Target, a DUF1844 domain-containing protein from Verrucomicrobiaceae: MMDNDPRFADFVILQAQNAGMFLGQVPNPVSGQPEIRIEAARSVLDSLEMLENKTTGNRTPEEDKLLQTALLNLRSLYSEVEARKPPGES

Starting antibody Fv: VH: QVQLVQSGAELKKPGASVKLSCKASGYTFTDYDISWVKQATGQGLEWIGEIDPEDGETYYNEKFKGRATLTADKSTSTAYMELRSLRSEDSAVYFCARLDQIFLTIIWGTGTTVTVSS VL: DIQMTQSPSSLSASVGDRVTITCKASDHVGLFLAWYQQKPGQAPRLLISGISNLQTGVPSRFSGSGTGKDYTLTISSLQPEDFATYYCQQLRNYPRTFGGGTKVEIK

Predicted complex (target, then binder):
Amino acid sequence: MMDNDPRFADFVILQAQNAGMFLGQVPNPVSGQPEIRIEAARSVLDSLEMLENKTTGNRTPEEDKLLQTALLNLRSLYSEVEARKPPGES
Amino acid sequence: QVQLVQSGAELKKPGASVKLSCKASGYTFTDYDISWVKQATGQGLEWIGEIDPEDGETYYNEKFKGRATLTADKSTSTAYMELRSLRSEDSAVYFCARLDQIFLTIIWGTGTTVTVSS
Amino acid sequence: DIQMTQSPSSLSASVGDRVTITCKASDHVGLFLAWYQQKPGQAPRLLISGISNLQTGVPSRFSGSGTGKDYTLTISSLQPEDFATYYCQQLRNYPRTFGGGTKVEIK
Repeated sequence: MMDNDPRFADFVILQAQNAGMFLGQVPNPVSGQPEIRIEAARSVLDSLEMLENKTTGNRTPEEDKLLQTALLNLRSLYSEVEARKPPGES
Repeated sequence: QVQLVQSGAELKKPGASVKLSCKASGYTFTDYDISWVKQATGQGLEWIGEIDPEDGETYYNEKFKGRATLTADKSTSTAYMELRSLRSEDSAVYFCARLDQIFLTIIWGTGTTVTVSS
Repeated sequence: DIQMTQSPSSLSASVGDRVTITCKASDHVGLFLAWYQQKPGQAPRLLISGISNLQTGVPSRFSGSGTGKDYTLTISSLQPEDFATYYCQQLRNYPRTFGGGTKVEIK
């Protein structure tokens, strides 16, 4: 049975938090204010999609669920922010 | 504006069951897991379990497995916890909480007091 | 199961003191660490997510740090409104266990 690599989960969460900051979900730690930087958020999402492709067949069920949940949530948030400025929180 | 509003206080006898509700509003209900947490008077926080409202997948603390049942109703944006075979030790405040598994943030519900007495 | 050992279980301090609360995990929890404040009769309040991310409306005197298994919540200058019980929680694995709590009282 393949074991979880805690660094995989740490990396995915770190990237998702960065994308969340760029999409206005997490305050910028320096300014304390949300800042939307849609192109930076796109770049993070692209990197997670690359990770998904390059690790196909080599993730535990737990690692896979985390990555797929992150991609789903970030894609949804990205679309909402891209279509609306400022987007309504729901 | 995100809110988790829980049902009112319950008074029960030992051996009965209780079904607590947690009504979510201000967000897309199926996008986030709902956790349930017990706090007996003057005691710490104890995690009971978690449900993914999208597919109904559940996880339980072994201490509560077999007695607790978590469900979610997408049409009403409401999560439920049923606790069976109540004992006096089940007297507590029960919280629901919305977990964002990605951003690691938590929004707590209002809490429901359950009192189990003879 | 990952156990969270929180210390101290209680402390007394004066207004203005630096207060440090620790949580030690029995296994690595990485970024999956939250801190809560709870006052009597209230739901817990999220103070810090992801080890060190201060939540909106939480005063800057609160900070979090740590890596791996060892995590710290610091109140740099205790205020009267900081009387509360503080909890850590790991969010890495099921069950999502809490520390035992630290009750902070003013001398």

The site was largely helical. VH Ile102, Phe103 and Leu104, in CDR-H3, covered target Ile13, Ala16, Gln17, Gly20, Thr69, Ala70 and Leu74. VL Leu31 and Phe32 lay against Ala9, Ile13 and Leu14. Salt bridges joined VH Glu57 to Lys65 and VL Arg92 to Asp10.

Every structure and binding outcome here was computed, not measured. Antibody residues are marked VH or VL and numbered sequentially along each chain; unmarked residues belong to the target. Each trial modified the reference, the best design up to that point.

## Trial 1: CDR-L1

VL Gly30Arg + VL Phe32His was predicted to be harmful. The glycine had grazed Asp10, and the phenylalanine had covered Ala9 and Ile13. The variant could not be placed reliably, perhaps because histidine suited that nonpolar patch less well or arginine lacked room.

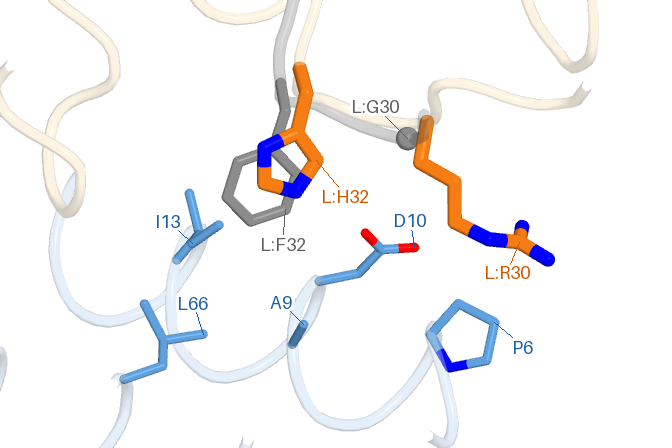
VL Gly30Arg + VL Phe32His near Asp10 and Ile13, with old side chains gray, new ones orange and target residues blue. Here and below, any dashes link polar atoms that lie close in one sampled model; a bond that most other predictions lack is treated as absent in the text.

## Trial 2: CDR-L1 and CDR-L2

VL Gly30Leu + VL Gly50Pro was also predicted to be harmful. The glycines had brushed Asp10 and Gln17, respectively, and no dependable pose emerged without them. Added bulk or reduced backbone freedom may have been responsible.

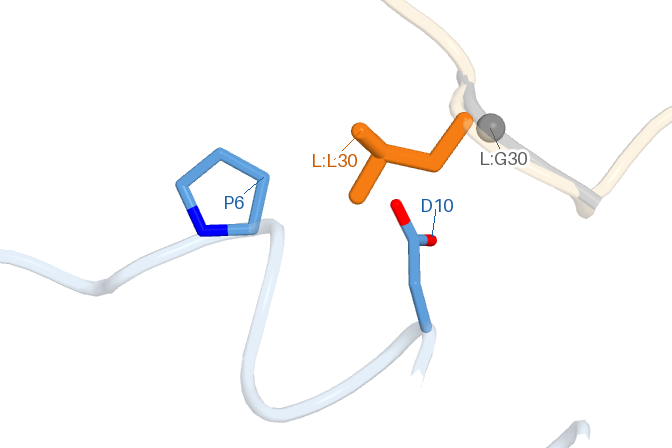
VL Gly30Leu laid onto the reference pose, beside Pro6 and Asp10.

## Trial 3: CDR-L1

VL Leu31Arg was predicted to be helpful and entered the reference. Arginine kept leucine's contact with Leu14 and added a backbone hydrogen bond to Asp10. VL His28 also bonded to Asp10, and VH Phe103 reached Leu77. Arginine's long stem and charged tip plausibly suited this border between greasy and acidic surface.

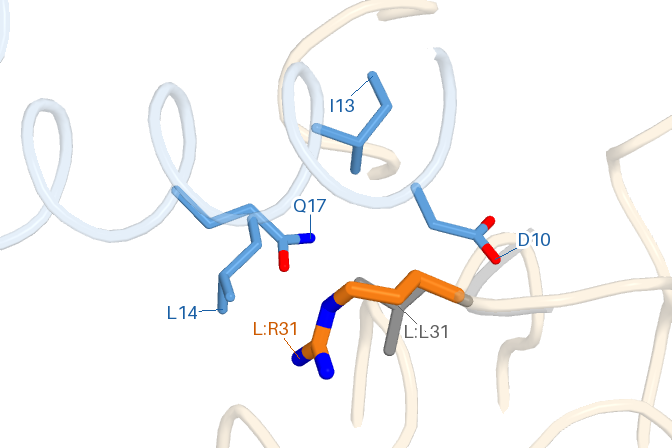
VL Leu31Arg with Asp10, Ile13, Leu14 and Gln17.

## Trial 4: CDR-L1 and CDR-L2

Predictions rated VL Val29Phe + VL Thr56Ser very harmful. The original residues had only skimmed Asp10 and Pro27, respectively, and such light contacts did not explain why the pose became uncertain.

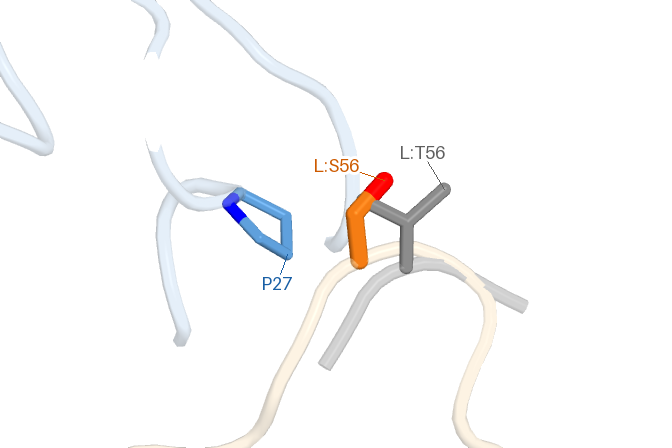
VL Thr56Ser beside Pro27.

## Trial 5: CDR-L2

VL Asn53Glu alone was predicted to be very harmful. Asparagine had hydrogen-bonded to Gln17, whereas glutamate left no credible pose. A longer, charged side chain unable to donate a hydrogen bond was probably a poor substitute for the amide.

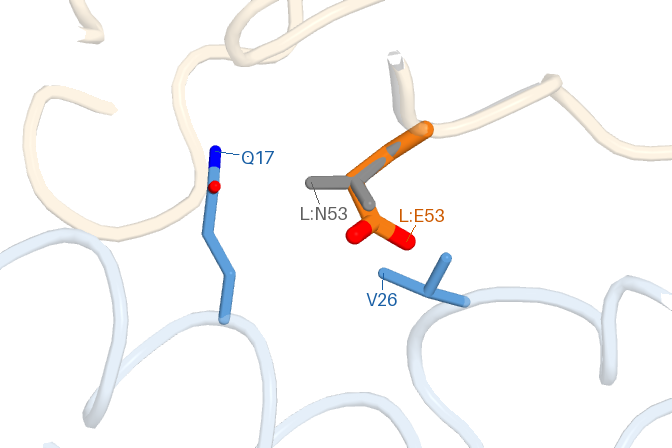
VL Asn53Glu laid onto the reference pose, near Gln17 and Val26.

## Trial 6: CDR-H3

VH Phe103Arg + VH Leu104Tyr was predicted to be severely harmful. Phenylalanine had rested against Ala16, Gly20, Leu74 and Leu77, and leucine against Ile13. No trustworthy pose remained, consistent with this nonpolar surface disfavoring charge, extra bulk or both.

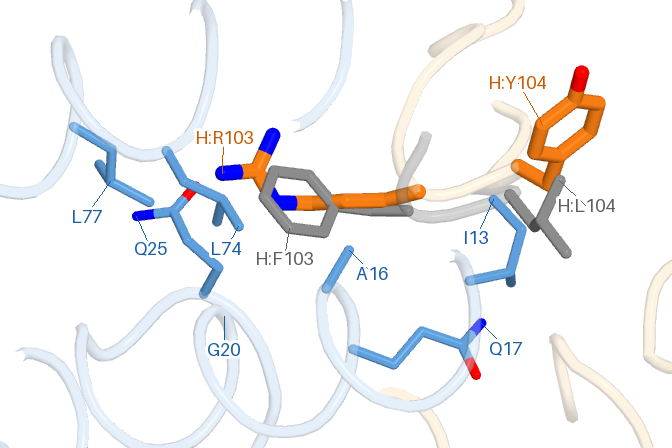
VH Phe103Arg + VH Leu104Tyr laid onto the reference pose, near Ile13, Ala16, Leu74 and Leu77.

## Trial 7: CDR-H3 and VL framework

VH Leu104Phe + VL Ser49Ile proved very harmful in the predictions. Leucine had contacted Ile13, while serine had just reached Gln17. Both substitutions preserved or increased hydrophobicity, so the loss of a reliable pose suggested a problem of shape.

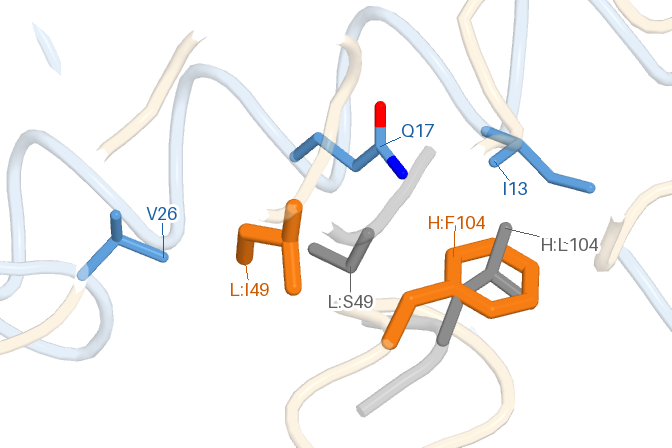
VH Leu104Phe + VL Ser49Ile with Ile13, Gln17 and Val26.

## Trial 8: CDR-L1 and CDR-L2

VL Gly30Arg + VL Gly50Leu was predicted to be very harmful. As in trial 2, replacing the glycines beside Asp10 and Gln17 left the pose unresolved. At least one probably needed to stay small.

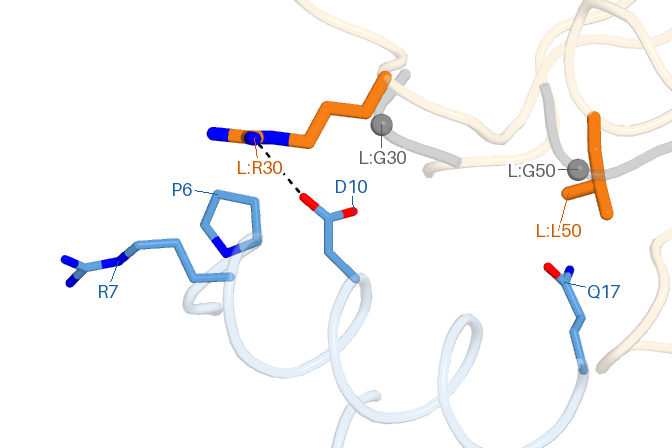
VL Gly30Arg + VL Gly50Leu near Pro6, Arg7, Asp10 and Gln17.

## Trial 9: CDR-H1 and CDR-L2

VH Asp31His + VL Thr56Tyr was predicted to be helpful, and both were carried forward. Where threonine had grazed Pro27, tyrosine lay against Pro27 and Pro34 and hydrogen-bonded to the Gly24 backbone. Aromatic rings often pair well with prolines. Neither residue at VH 31 engaged the target steadily, making tyrosine the likelier contributor, though it was not tested alone.

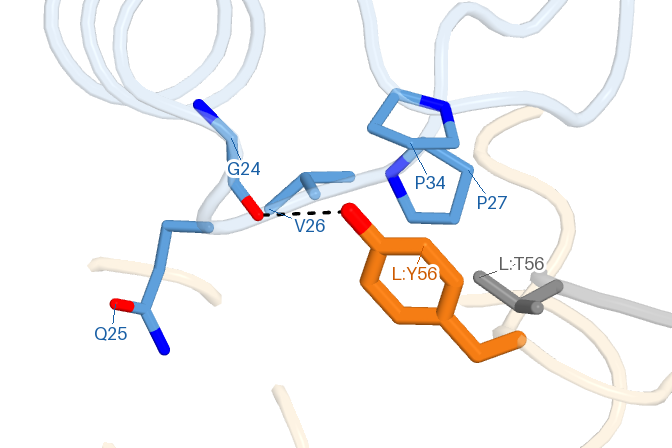
VL Thr56Tyr with Gly24, Pro27 and Pro34.

## Trial 10: CDR-H3 and CDR-L2

For VH Phe103Arg + VL Ser52Lys, the predicted effect was harmful. Arginine retained none of phenylalanine's contacts with Ala16, Gly20, Gln25, Leu74 and Leu77, and the antibody adopted a different pose. VL 52 made no lasting contact before or after, which pointed toward the arginine as a poor match for the nonpolar patch.

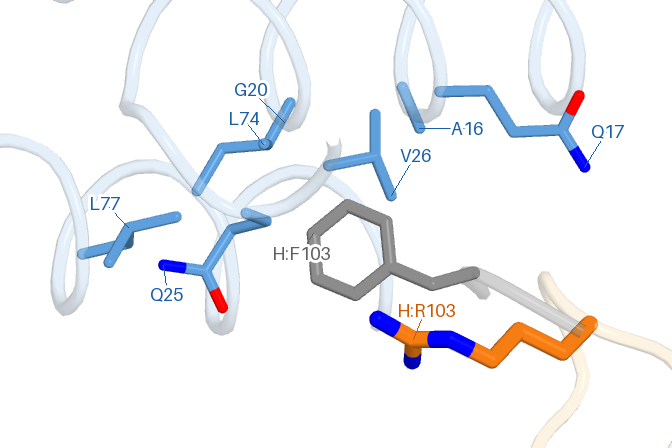
VH Phe103Arg near Ala16, Gly20, Gln25, Leu74 and Leu77.

## Trial 11: CDR-H3 and CDR-L1

VH Leu104Tyr + VL Gly30Glu was predicted to be very harmful. The contacts with Ile13 and Asp10 gave way to an indeterminate pose. The ring may have crowded the interface, or glutamate may have repelled Asp10.

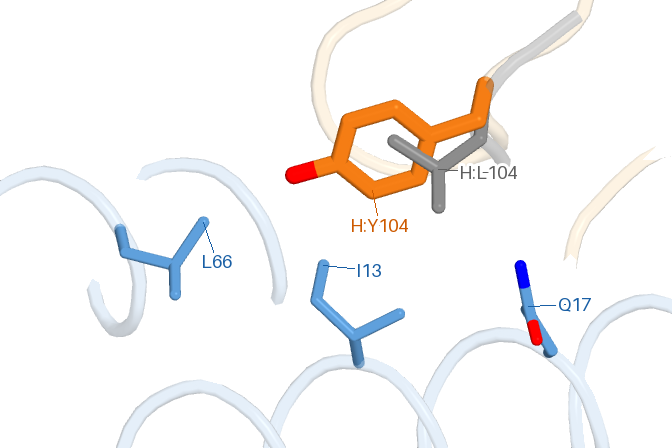
VH Leu104Tyr laid onto the reference pose, near Ile13, Gln17 and Leu66.

## Trial 12: CDR-H3 and CDR-L1

VH Phe103Leu + VL Val29Phe came out as harmful in the predictions. Leucine kept Gln25 and gained a backbone hydrogen bond to Gln17, but surrendered Ala16, Gly20, Leu74 and Leu77. VL Phe29 merely skimmed Asp10, as valine had. Hydrogen bonds from VL His28 to Asp10 and VL Arg31 to Gln17 disappeared, possibly adding to the cost.

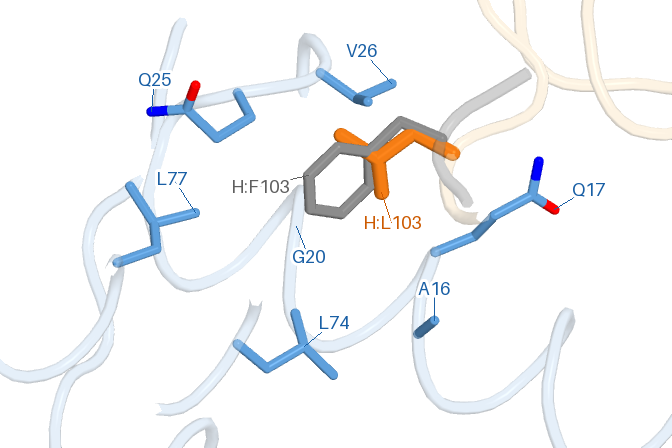
VH Phe103Leu near Gln17, Gln25, Leu74 and Leu77.

## Trial 13: CDR-H3 and CDR-L2

VH Phe103Ile + VL Gln55Ile was predicted to be harmful. VH Ile103 retained Gly20 and Gln25 and bonded to Gln17 through its backbone, but lost Ala16, Leu74 and Leu77. VL 55 stayed at the fringe of Pro27. VL Ser49 gained a hydrogen bond to Gln17, perhaps too little to offset those lost between VL Arg31 and Gln17 and between VL Tyr56 and Gly24.

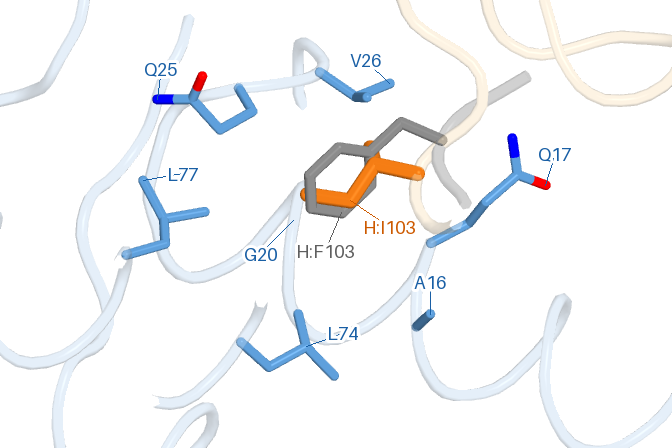
VH Phe103Ile near Gln17, Gly20 and Gln25.

## Trial 14: CDR-H3 and CDR-L3

VH Phe103Ile + VL Asn93Arg was predicted to be helpful and became the reference. Isoleucine behaved as in trial 13, and VL Arg31 again lost its bond to Gln17. However, VL Arg93 formed a salt bridge with Glu62, where asparagine had made no stable contact. VL Arg92 also paired with Glu62, and VL Tyr56 bonded to the Val26 backbone. The contrast suggested that charge pairing, more than isoleucine, supplied the gain.

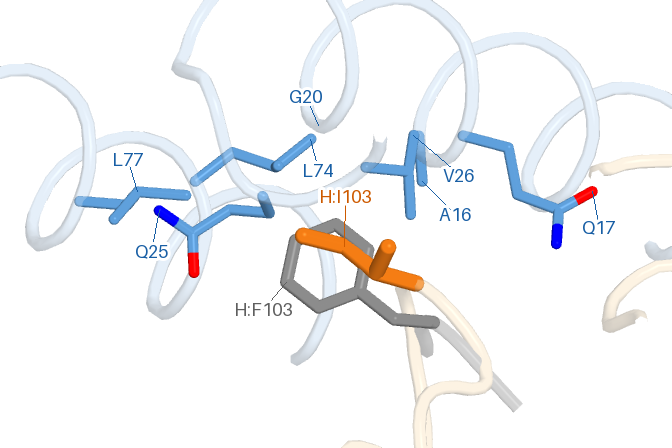
VH Phe103Ile with Ala16, Gln17, Gly20, Gln25 and Leu77.

## Trial 15: CDR-H3 and CDR-L1

Predictions marked VH Asp100Asn + VL Phe32Leu as harmful. Asparagine just reached Asn73, which aspartate had not engaged, while leucine kept Ile13 but lost Ala9. VH His31 gained a hydrogen bond to Ser76, and VL Arg31 exchanged its Asp10 bond for bonds to Gln17. VH Ile103 lost its Gln17 bond, and VH Leu104 left Ile13. Removing the ring may have loosened the packing around Ile13.

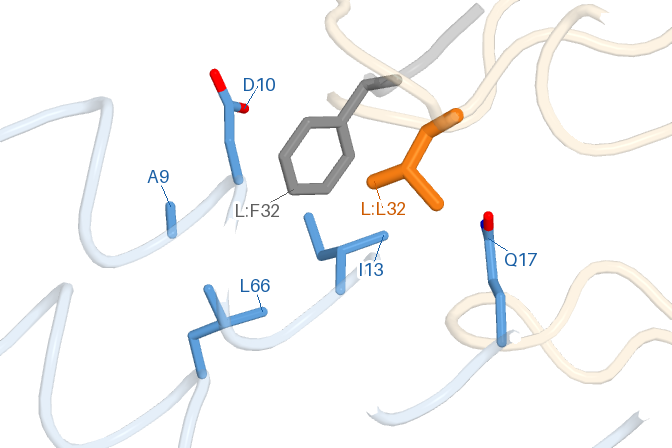
VL Phe32Leu with Ala9, Ile13 and Leu66.

## Trial 16: CDR-H3

VH Asp100Asn + VH Ile106Ala was predicted to be very helpful, and both were kept. Unlike the aspartate, VH Asn100 hydrogen-bonded to Asn73. VH His31 settled against Leu72 and bonded to Asn73 and Ser76, while VH Ile103 gave up its Gln17 bond and its packing against Gly20 and Gln25. VH 106 had no persistent target contact in either form, but alanine may have let the loop resettle. Given trial 15, the amide's value probably depended on its surroundings.

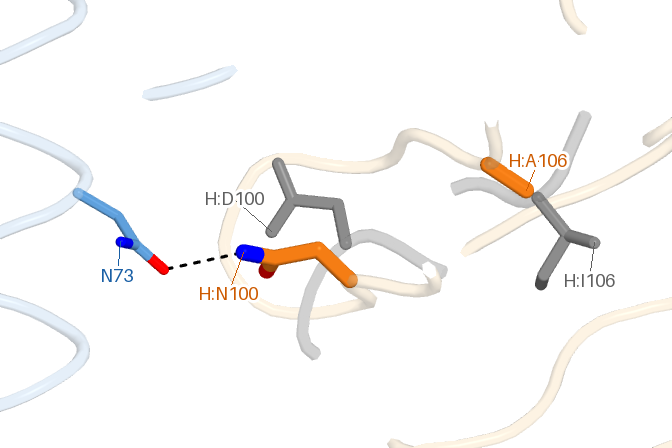
VH Asp100Asn + VH Ile106Ala, with Asn73.

## Trial 17: CDR-H3 and CDR-L3

VH Ile102Gln + VL Arg92Lys was predicted to be very harmful. Isoleucine had nestled among Ile13, Leu66, Thr69 and Ala70. Glutamine kept Ile13 and Ala70, reached Ala16 and hydrogen-bonded to the Gln17 and Leu66 backbones, but lost packing against Leu66 and Thr69. Lysine only brushed Asp10, forfeiting arginine's Glu62 salt bridge, and VL His28 left Asp10. The new hydrogen bonds apparently could not repay these losses.

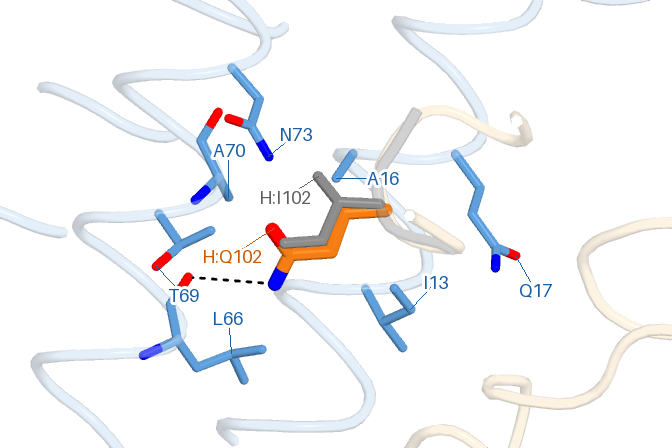
VH Ile102Gln among Ile13, Gln17, Leu66, Thr69 and Ala70.

## What the predictions favored

The best design came from trial 16: VH: QVQLVQSGAELKKPGASVKLSCKASGYTFTHYDISWVKQATGQGLEWIGEIDPEDGETYYNEKFKGRATLTADKSTSTAYMELRSLRSEDSAVYFCARLNQIILTAIWGTGTTVTVSS VL: DIQMTQSPSSLSASVGDRVTITCKASDHVGRFLAWYQQKPGQAPRLLISGISNLQYGVPSRFSGSGTGKDYTLTISSLQPEDFATYYCQQLRRYPRTFGGGTKVEIK

It carried VH Asp31His + Asp100Asn + Phe103Ile + Ile106Ala and VL Leu31Arg + Thr56Tyr + Asn93Arg. Its interface was modelled with confidence, and its predicted binding was far better than the starting design's.

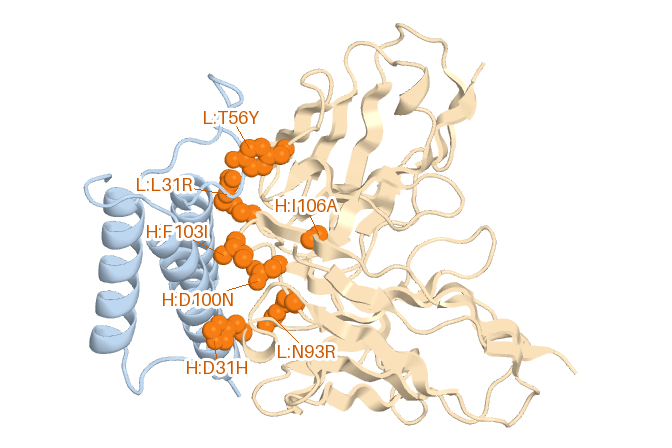
The final complex, with the target pale blue, the antibody pale orange and substituted side chains as orange spheres.

The predictions favored a hydrophobic center: aliphatic VH Ile102 and aromatic VL Phe32 against Ile13 and Leu66, VH Ile103 against Leu77, and VH Leu104 against Gln17 and Val26. Around it, they favored matched charges, with VL Arg92 and Arg93 facing Glu62, and VH Asp52 and Glu57 facing Lys65. Hydrogen-bonding side chains completed the rim: VH His31, Tyr32 and Asn100 at Asn73 and Ser76, VL His28 at Asp10, and VL Arg31 at Gln17, where it also covered Ile13 and Leu14. The ring of VL Tyr56 suited the loop residues Gly24 to Pro27 and Pro34.

The clearest substitution to avoid was glutamate at VL 53. Evidence from paired substitutions, and therefore less certain, also argued against polar or charged residues at VH 102 and 103, rings at VH 104 and VL 29, and replacing VL Gly30, Gly50, Phe32 or Arg92.